Designing a nanobody against a DUF1902 domain

How can a few antibody loops hold a surface that is partly greasy and partly charged? The target, a DUF1902 domain-containing protein from Comamonadaceae, presents strands beside a helix, with hydrophobic side chains lying close to acidic and basic ones. A binder has to cover the nonpolar patches while leaving polar groups either a partner or access to water.

Target sequence: MVNVIRPNFNRTPPFVAEVVFDAESGMWVASCDALCVATEAPSYEAVISRFWEVAPEIAAANGISFDENSRVEFRHIEDANTRKAL

Starting nanobody: QVQLVESGGGLVQAGGSLRLSCAASESIFRSYAMGWFRQAPGPEREFVATIFSGSGRTYYRNSVKGRFTISRDNAKNTVYLQMNNMKPEDTAVYYCAANKLFVSRNAELWDYWGQGTQVTVSS

In silico complex, binder last:
Amino acid sequence: MVNVIRPNFNRTPPFVAEVVFDAESGMWVASCDALCVATEAPSYEAVISRFWEVAPEIAAANGISFDENSRVEFRHIEDANTRKAL
Amino acid sequence: QVQLVESGGGLVQAGGSLRLSCAASESIFRSYAMGWFRQAPGPEREFVATIFSGSGRTYYRNSVKGRFTISRDNAKNTVYLQMNNMKPEDTAVYYCAANKLFVSRNAELWDYWGQGTQVTVSS
Repeated sequence: MVNVIRPNFNRTPPFVAEVVFDAESGMWVASCDALCVATEAPSYEAVISRFWEVAPEIAAANGISFDENSRVEFRHIEDANTRKAL
Repeated sequence: QVQLVESGGGLVQAGGSLRLSCAASESIFRSYAMGWFRQAPGPEREFVATIFSGSGRTYYRNSVKGRFTISRDNAKNTVYLQMNNMKPEDTAVYYCAANKLFVSRNAELWDYWGQGTQVTVSS
């Protein structure tokens, strides 16, 4: 079975980070199992910023290659309740 | 002084239950993610469970999922570890830990630690 050809400008595929809003607490949570990282913050932009701030240190401590050329796909699901809380 | 104080350790029969508590100072508890690690004979503290301060979201080591539950009581500044269906391999010194910005399975990344409490599971 032949896979779809994709441009490969570095050695690793994008990491996938799940981003969820917890309406009960008002907190945003970003997590990436592949990087062994999870963090939270009070806004969407803040949690993305914090993810980038902490992920290199956590990846390095866990022996995972992560640098400025690494790519992250942030997956965020939203409904009407999430919009209202924003 | 900011402190973490564990309690509730002891001896339990295999299949039994035990509840650990970790009392935290007000400043640590409200701003910090909390977690439990354990150390059996050997050099490494291994991740058991973590819980965020804001969202309350939890993460578990695979070998304890379904048997252990981490929770927090903000009114008492206390985090708990309910351990059910305990096995001899759960025998260890259990440590409470706190970390401000993130949770991690890597013990080396955690800022604050309690003194540890011994848990022993007999056959």

All structures and binding outcomes here are computed predictions, not laboratory measurements. Residues are numbered sequentially along each chain, without an antibody numbering scheme. Every mutation is in the binder, and each trial is compared with the baseline, the best design up to that point.

1. What does F102→L do in CDR3? It brings a large predicted loss. The binder's F102 lies against target T39, V54 and I58, bridging strand and helix. With leucine, the complex cannot be modelled reliably. Leucine is still hydrophobic, but it may be too small to cover what the ring covers.

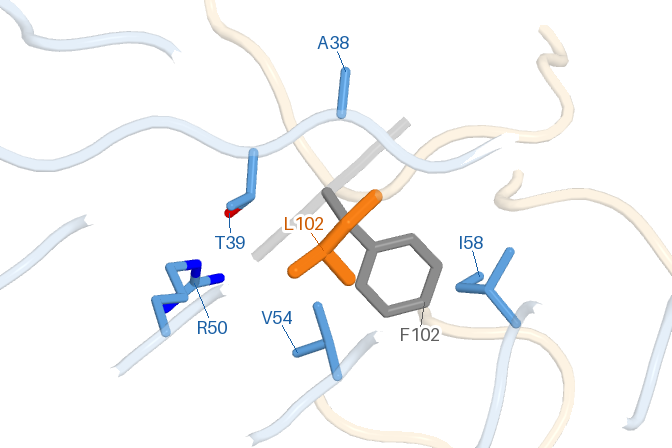
F102→L is shown near target T39, V54 and I58, with the old side chain gray, the new one orange and target residues blue. Only one of the repeated predictions is pictured each time, with dashes for its possible hydrogen bonds; the description keeps to bonds found in a majority of the models.

2. Does the longer, more flexible side chain of F102→M suit this position? This variant is predicted to bind worse, and its placement is uncertain. Neither methionine nor leucine replaces phenylalanine well, which suggests that the surface around target V54 and I58 favors a broad, flat ring.

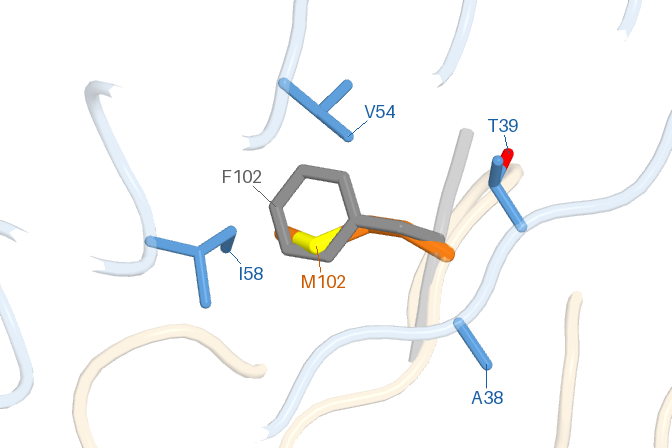
F102→M is shown with target A38, T39, V54 and I58.

3. How does S55→E fare in CDR2? It ranks lower. The binder's S55 touches target D22 and hydrogen-bonds to target E40 through both backbone and side chain. No dependable arrangement emerges for glutamate, which would plausibly be repelled by these acids.

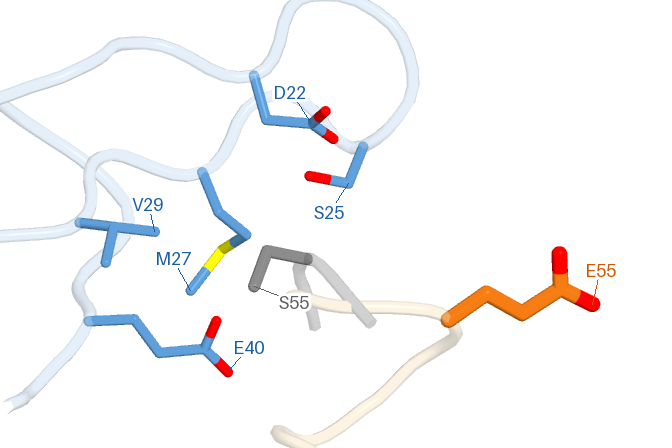
The S55→E variant is laid onto the earlier design's pose, near target D22 and E40.

4. Can CDR2 take Y59→V? The result is a poorer predicted binder. The binder's Y59 rests on target A38, whose small methyl group leaves room for a large partner. Valine may not reach that far, though the model is too unsure of the complex to show it.

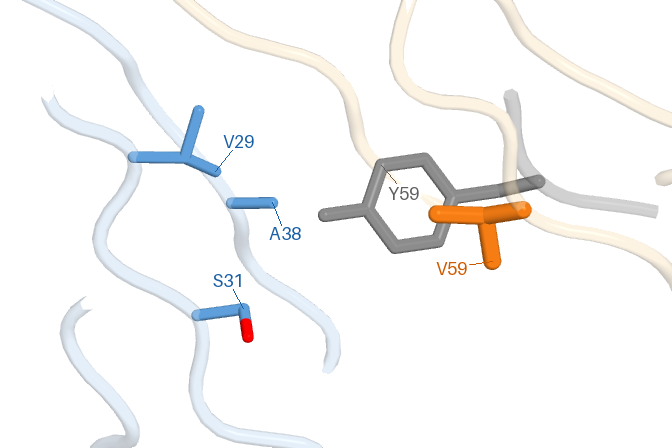
Y59→V is shown with target V29, S31 and A38.

5. What about the slightly longer Y59→L? This is a predicted loss as well, again without a trustworthy structure. Both aliphatic replacements fall short, so the reach or flat face of tyrosine probably matters over target A38.

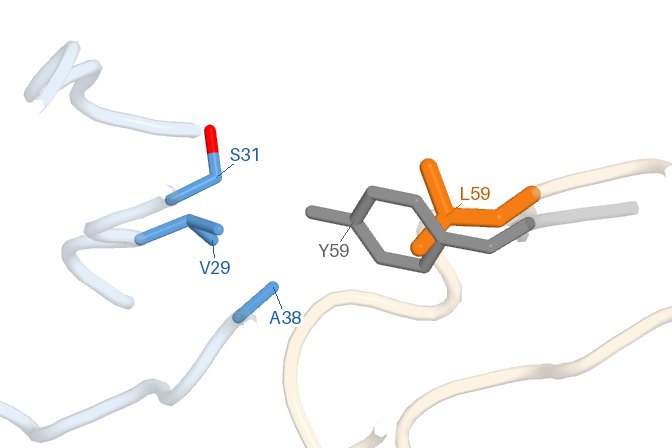
Y59→L is shown with target V29, S31 and A38.

6. What happens when S55→D in CDR2 is combined with S104→T in CDR3? The pair ranks far lower. In the baseline, binder S104 only grazes target C36, I58 and N62, and the variant's contacts remain unresolved. Aspartate beside target D22 and E40 could be repelled, and threonine could crowd its neighbors, but the trial cannot separate these effects.

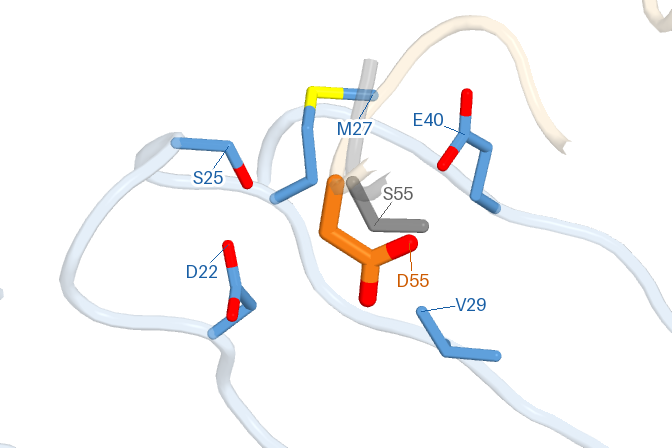
S55→D is shown near target D22 and E40, with the variant laid onto the earlier design's pose.

7. Is the small, uncharged S55→A tolerated? It is predicted to bind more weakly, and the model settles on no clear binding mode. Alanine adds neither charge nor bulk, but it lacks the hydroxyl that bonds to target E40. That hydrogen bond therefore seems to be part of serine's value.

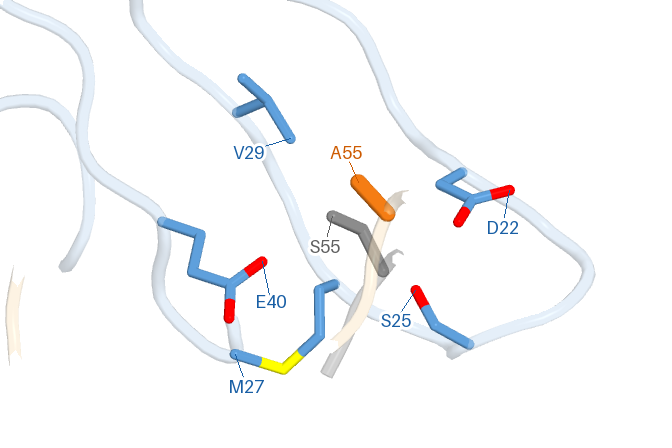
S55→A is shown with target D22, S25, M27, V29 and E40.

8. How do L101→H and F102→Y work together in CDR3? They give a predicted gain and become the baseline. Binder H101 keeps leucine's backbone hydrogen bond to target T39 and its contact with R50, while losing contact with V54. Binder Y102 still covers target T39, V54 and I58, and its hydroxyl adds a hydrogen bond to E57. Keeping the ring while gaining a polar partner is a plausible benefit, but neither mutation is tested alone, so the credit belongs to the pair.

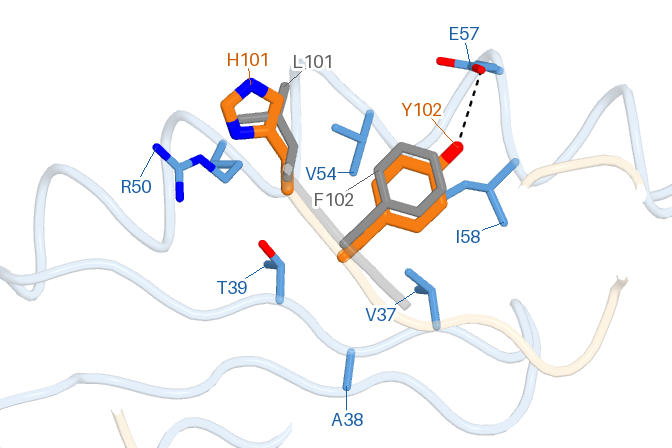
L101→H and F102→Y are shown with target T39, R50, V54, E57 and I58.

9. What follows from V103→T, a CDR3 swap of nearly identical shape? The design is predicted to bind worse. The binder's V103 forms a backbone-to-backbone hydrogen bond with target A38 and also nestles against it. Threonine keeps the bond but loses the packing, suggesting that a hydroxyl is a poor substitute for a methyl here.

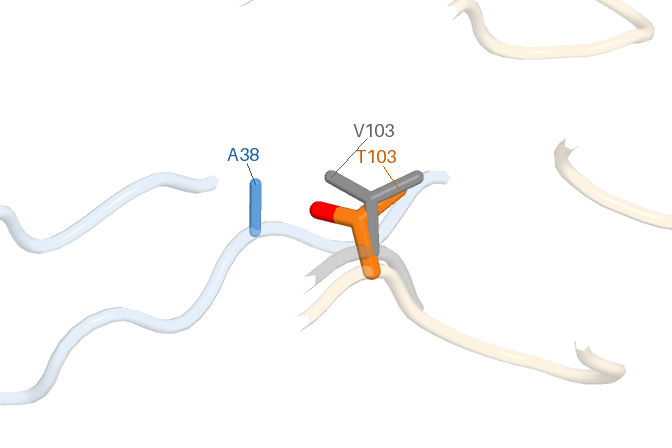
V103→T is shown with target A38.

10. Where does F52→T in CDR2 leave the design? It ranks far below the baseline. The binder's F52 stretches along target A38, T39 and E40, whereas the threonine variant cannot be placed with confidence. A short, polar side chain probably leaves too much of this strand uncovered.

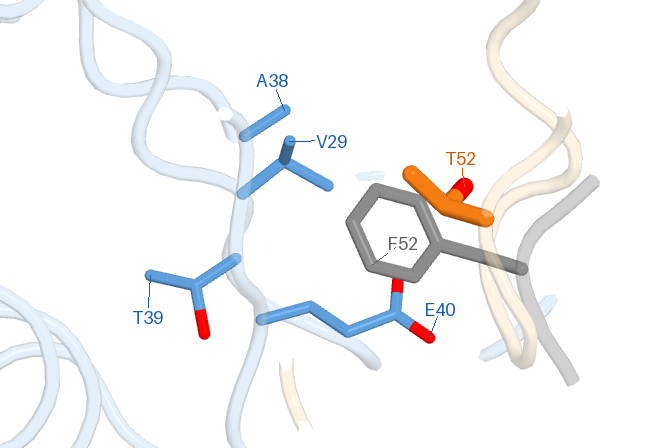
F52→T is shown with target V29, A38, T39 and E40.

11. Is there room for S55→F? This mutation causes a large predicted loss and leaves the complex poorly defined. Phenylalanine has no hydroxyl for target E40 and would put a bulky ring beside target D22. Every replacement tried here removes the hydroxyl, and size may add a further penalty.

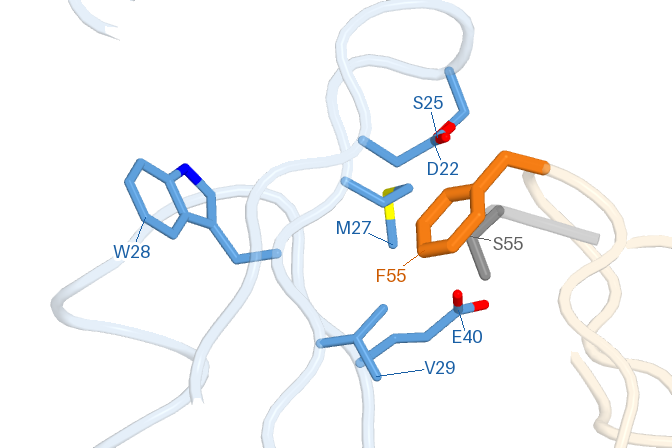
The S55→F variant is laid onto the earlier design's pose, near target D22, M27 and E40.

12. What does a larger side chain do in V103→Y? It makes a poorer predicted binder. Tyrosine retains both the backbone hydrogen bond and the packing with target A38, so the contacts do not explain the loss. Taken with threonine, the result hints that this position prefers something both compact and nonpolar.

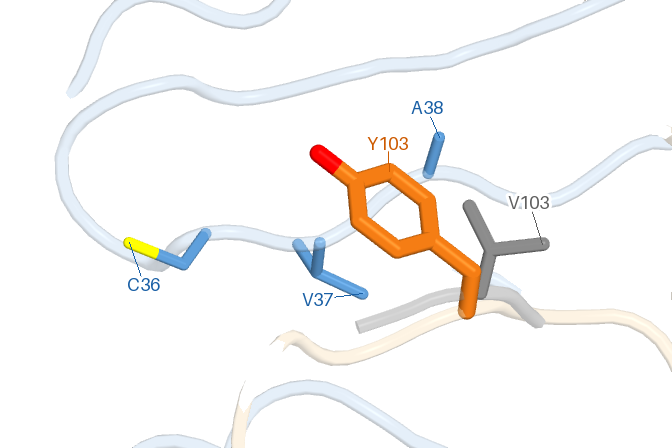
V103→Y is shown with target C36, V37 and A38.

13. How does Y59→L behave alongside N106→G in CDR3? The combination is predicted to bind far more weakly, with no reliable geometry. In the baseline, binder N106 hydrogen-bonds to target N62 and the backbone of A61. Glycine has no side chain for this and may loosen the loop. However, Y59→L alone was already a predicted loss on an earlier baseline, so glycine's share is uncertain.

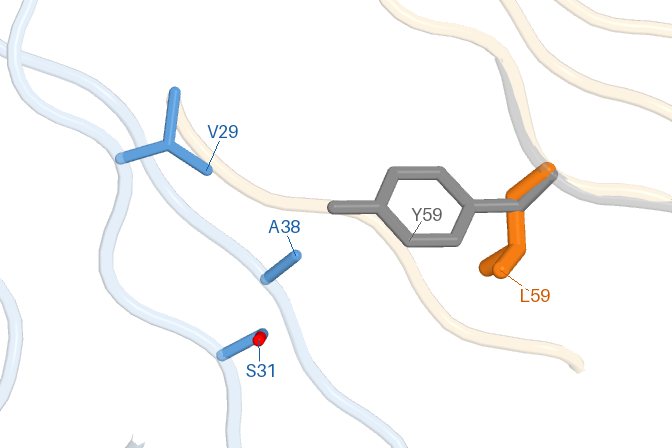
Y59→L is shown near target V29, S31 and A38, with the variant laid onto the earlier design's pose.

14. Can leucine stand in for the ring in F52→L? The variant ranks higher and is carried forward as the baseline. Binder L52 stays against target A38 and E40 but no longer lies on T39, so the gain is not evident from its contacts. Given the threonine result, the position may need moderate hydrophobic bulk, with leucine fitting more comfortably than phenylalanine.

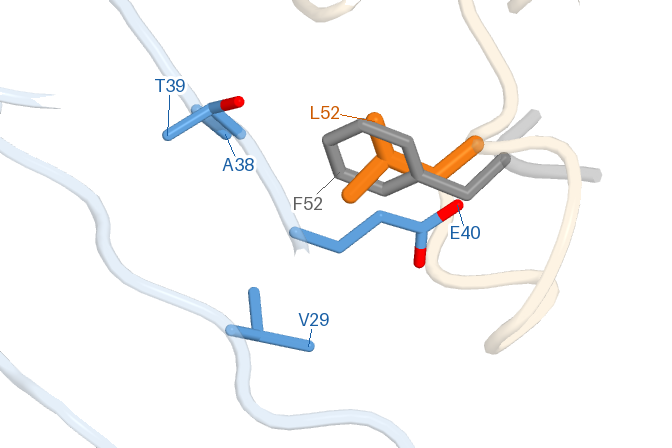
F52→L is shown with target V29, A38, T39 and E40.

15. What comes of pairing R57→T in CDR2 with L109→K in CDR3? The outcome is a large predicted loss. Binder R57 leans on target V29, which threonine hardly reaches. Binder K109 keeps leucine's contacts with target E57, I58 and A61 and adds a salt bridge to E57. Elsewhere, binder Y59 meets target S31, and binder R105 forms a salt bridge with target D33. Yet binder L52 leaves target A38, and the hydrogen bonds from binder H101 to target R50 and from binder Y102 to target E57 disappear. The new salt bridges apparently do not repay this rearrangement, which cannot be assigned to either mutation alone.

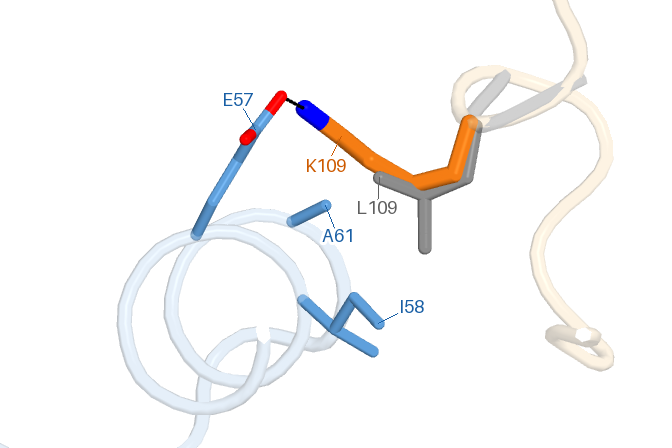
L109→K is shown with target E57, I58 and A61.

16. What is the effect of R105→N in CDR3? The design is predicted to bind more tightly and becomes the baseline. Both arginine and asparagine sit against target C36, so that contact offers no explanation. A shorter, neutral side chain may simply be easier to accommodate.

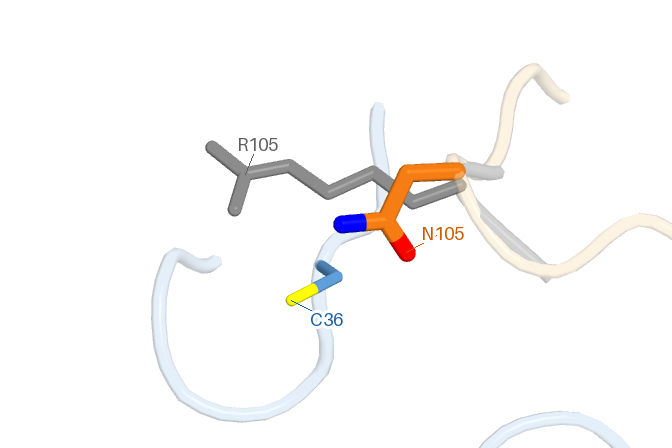
R105→N is shown with target C36.

The best design overall carries F52→L, L101→H, F102→Y and R105→N. It ranks far higher than the start, although its predicted interface is only moderately confident.

Final nanobody: QVQLVESGGGLVQAGGSLRLSCAASESIFRSYAMGWFRQAPGPEREFVATILSGSGRTYYRNSVKGRFTISRDNAKNTVYLQMNNMKPEDTAVYYCAANKHYVSNNAELWDYWGQGTQVTVSS

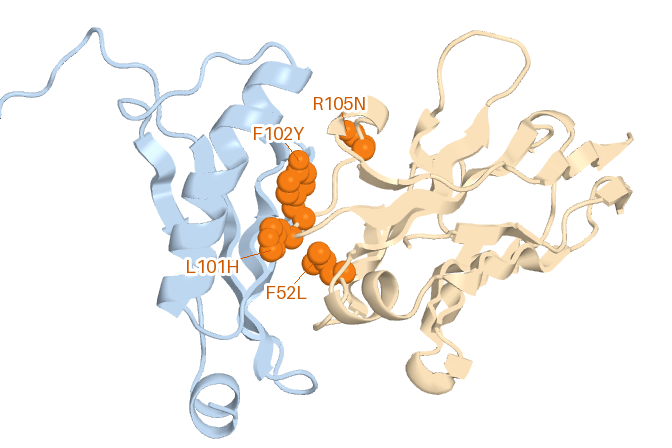
The whole final complex is shown with the target pale blue, the binder pale orange and the side chains that differ from the start as orange spheres.

What does this target want from a binder? Along the target strand from C36 to E40, the predictions favor backbone hydrogen bonding supported by well-sized side chains. Binder positions 53 to 55 offer their backbones to target E40, and the small hydroxyl side chain of S55 reinforces them. Binder H101, V103 and S104 bond to target T39, A38 and C36, respectively. Around target A38, the predictions prefer leucine at binder position 52, tyrosine at 59 and valine at 103, while asparagine is favored over arginine at 105.

On the helix, they favor an aromatic ring at binder position 102 over target V54 and I58. In the best design this is a tyrosine reaching target E57, accompanied by H101 bonding to target R50. Binder N106 and L109 complete the helix contact, and binder R57 covers target V29, though none of these is tested alone.

The predictions argue against acids or bulk at binder position 55, aliphatic replacements at 59 or 102, threonine at 52 or 103, tyrosine at 103, and salt bridges gained at the expense of established packing and hydrogen bonds.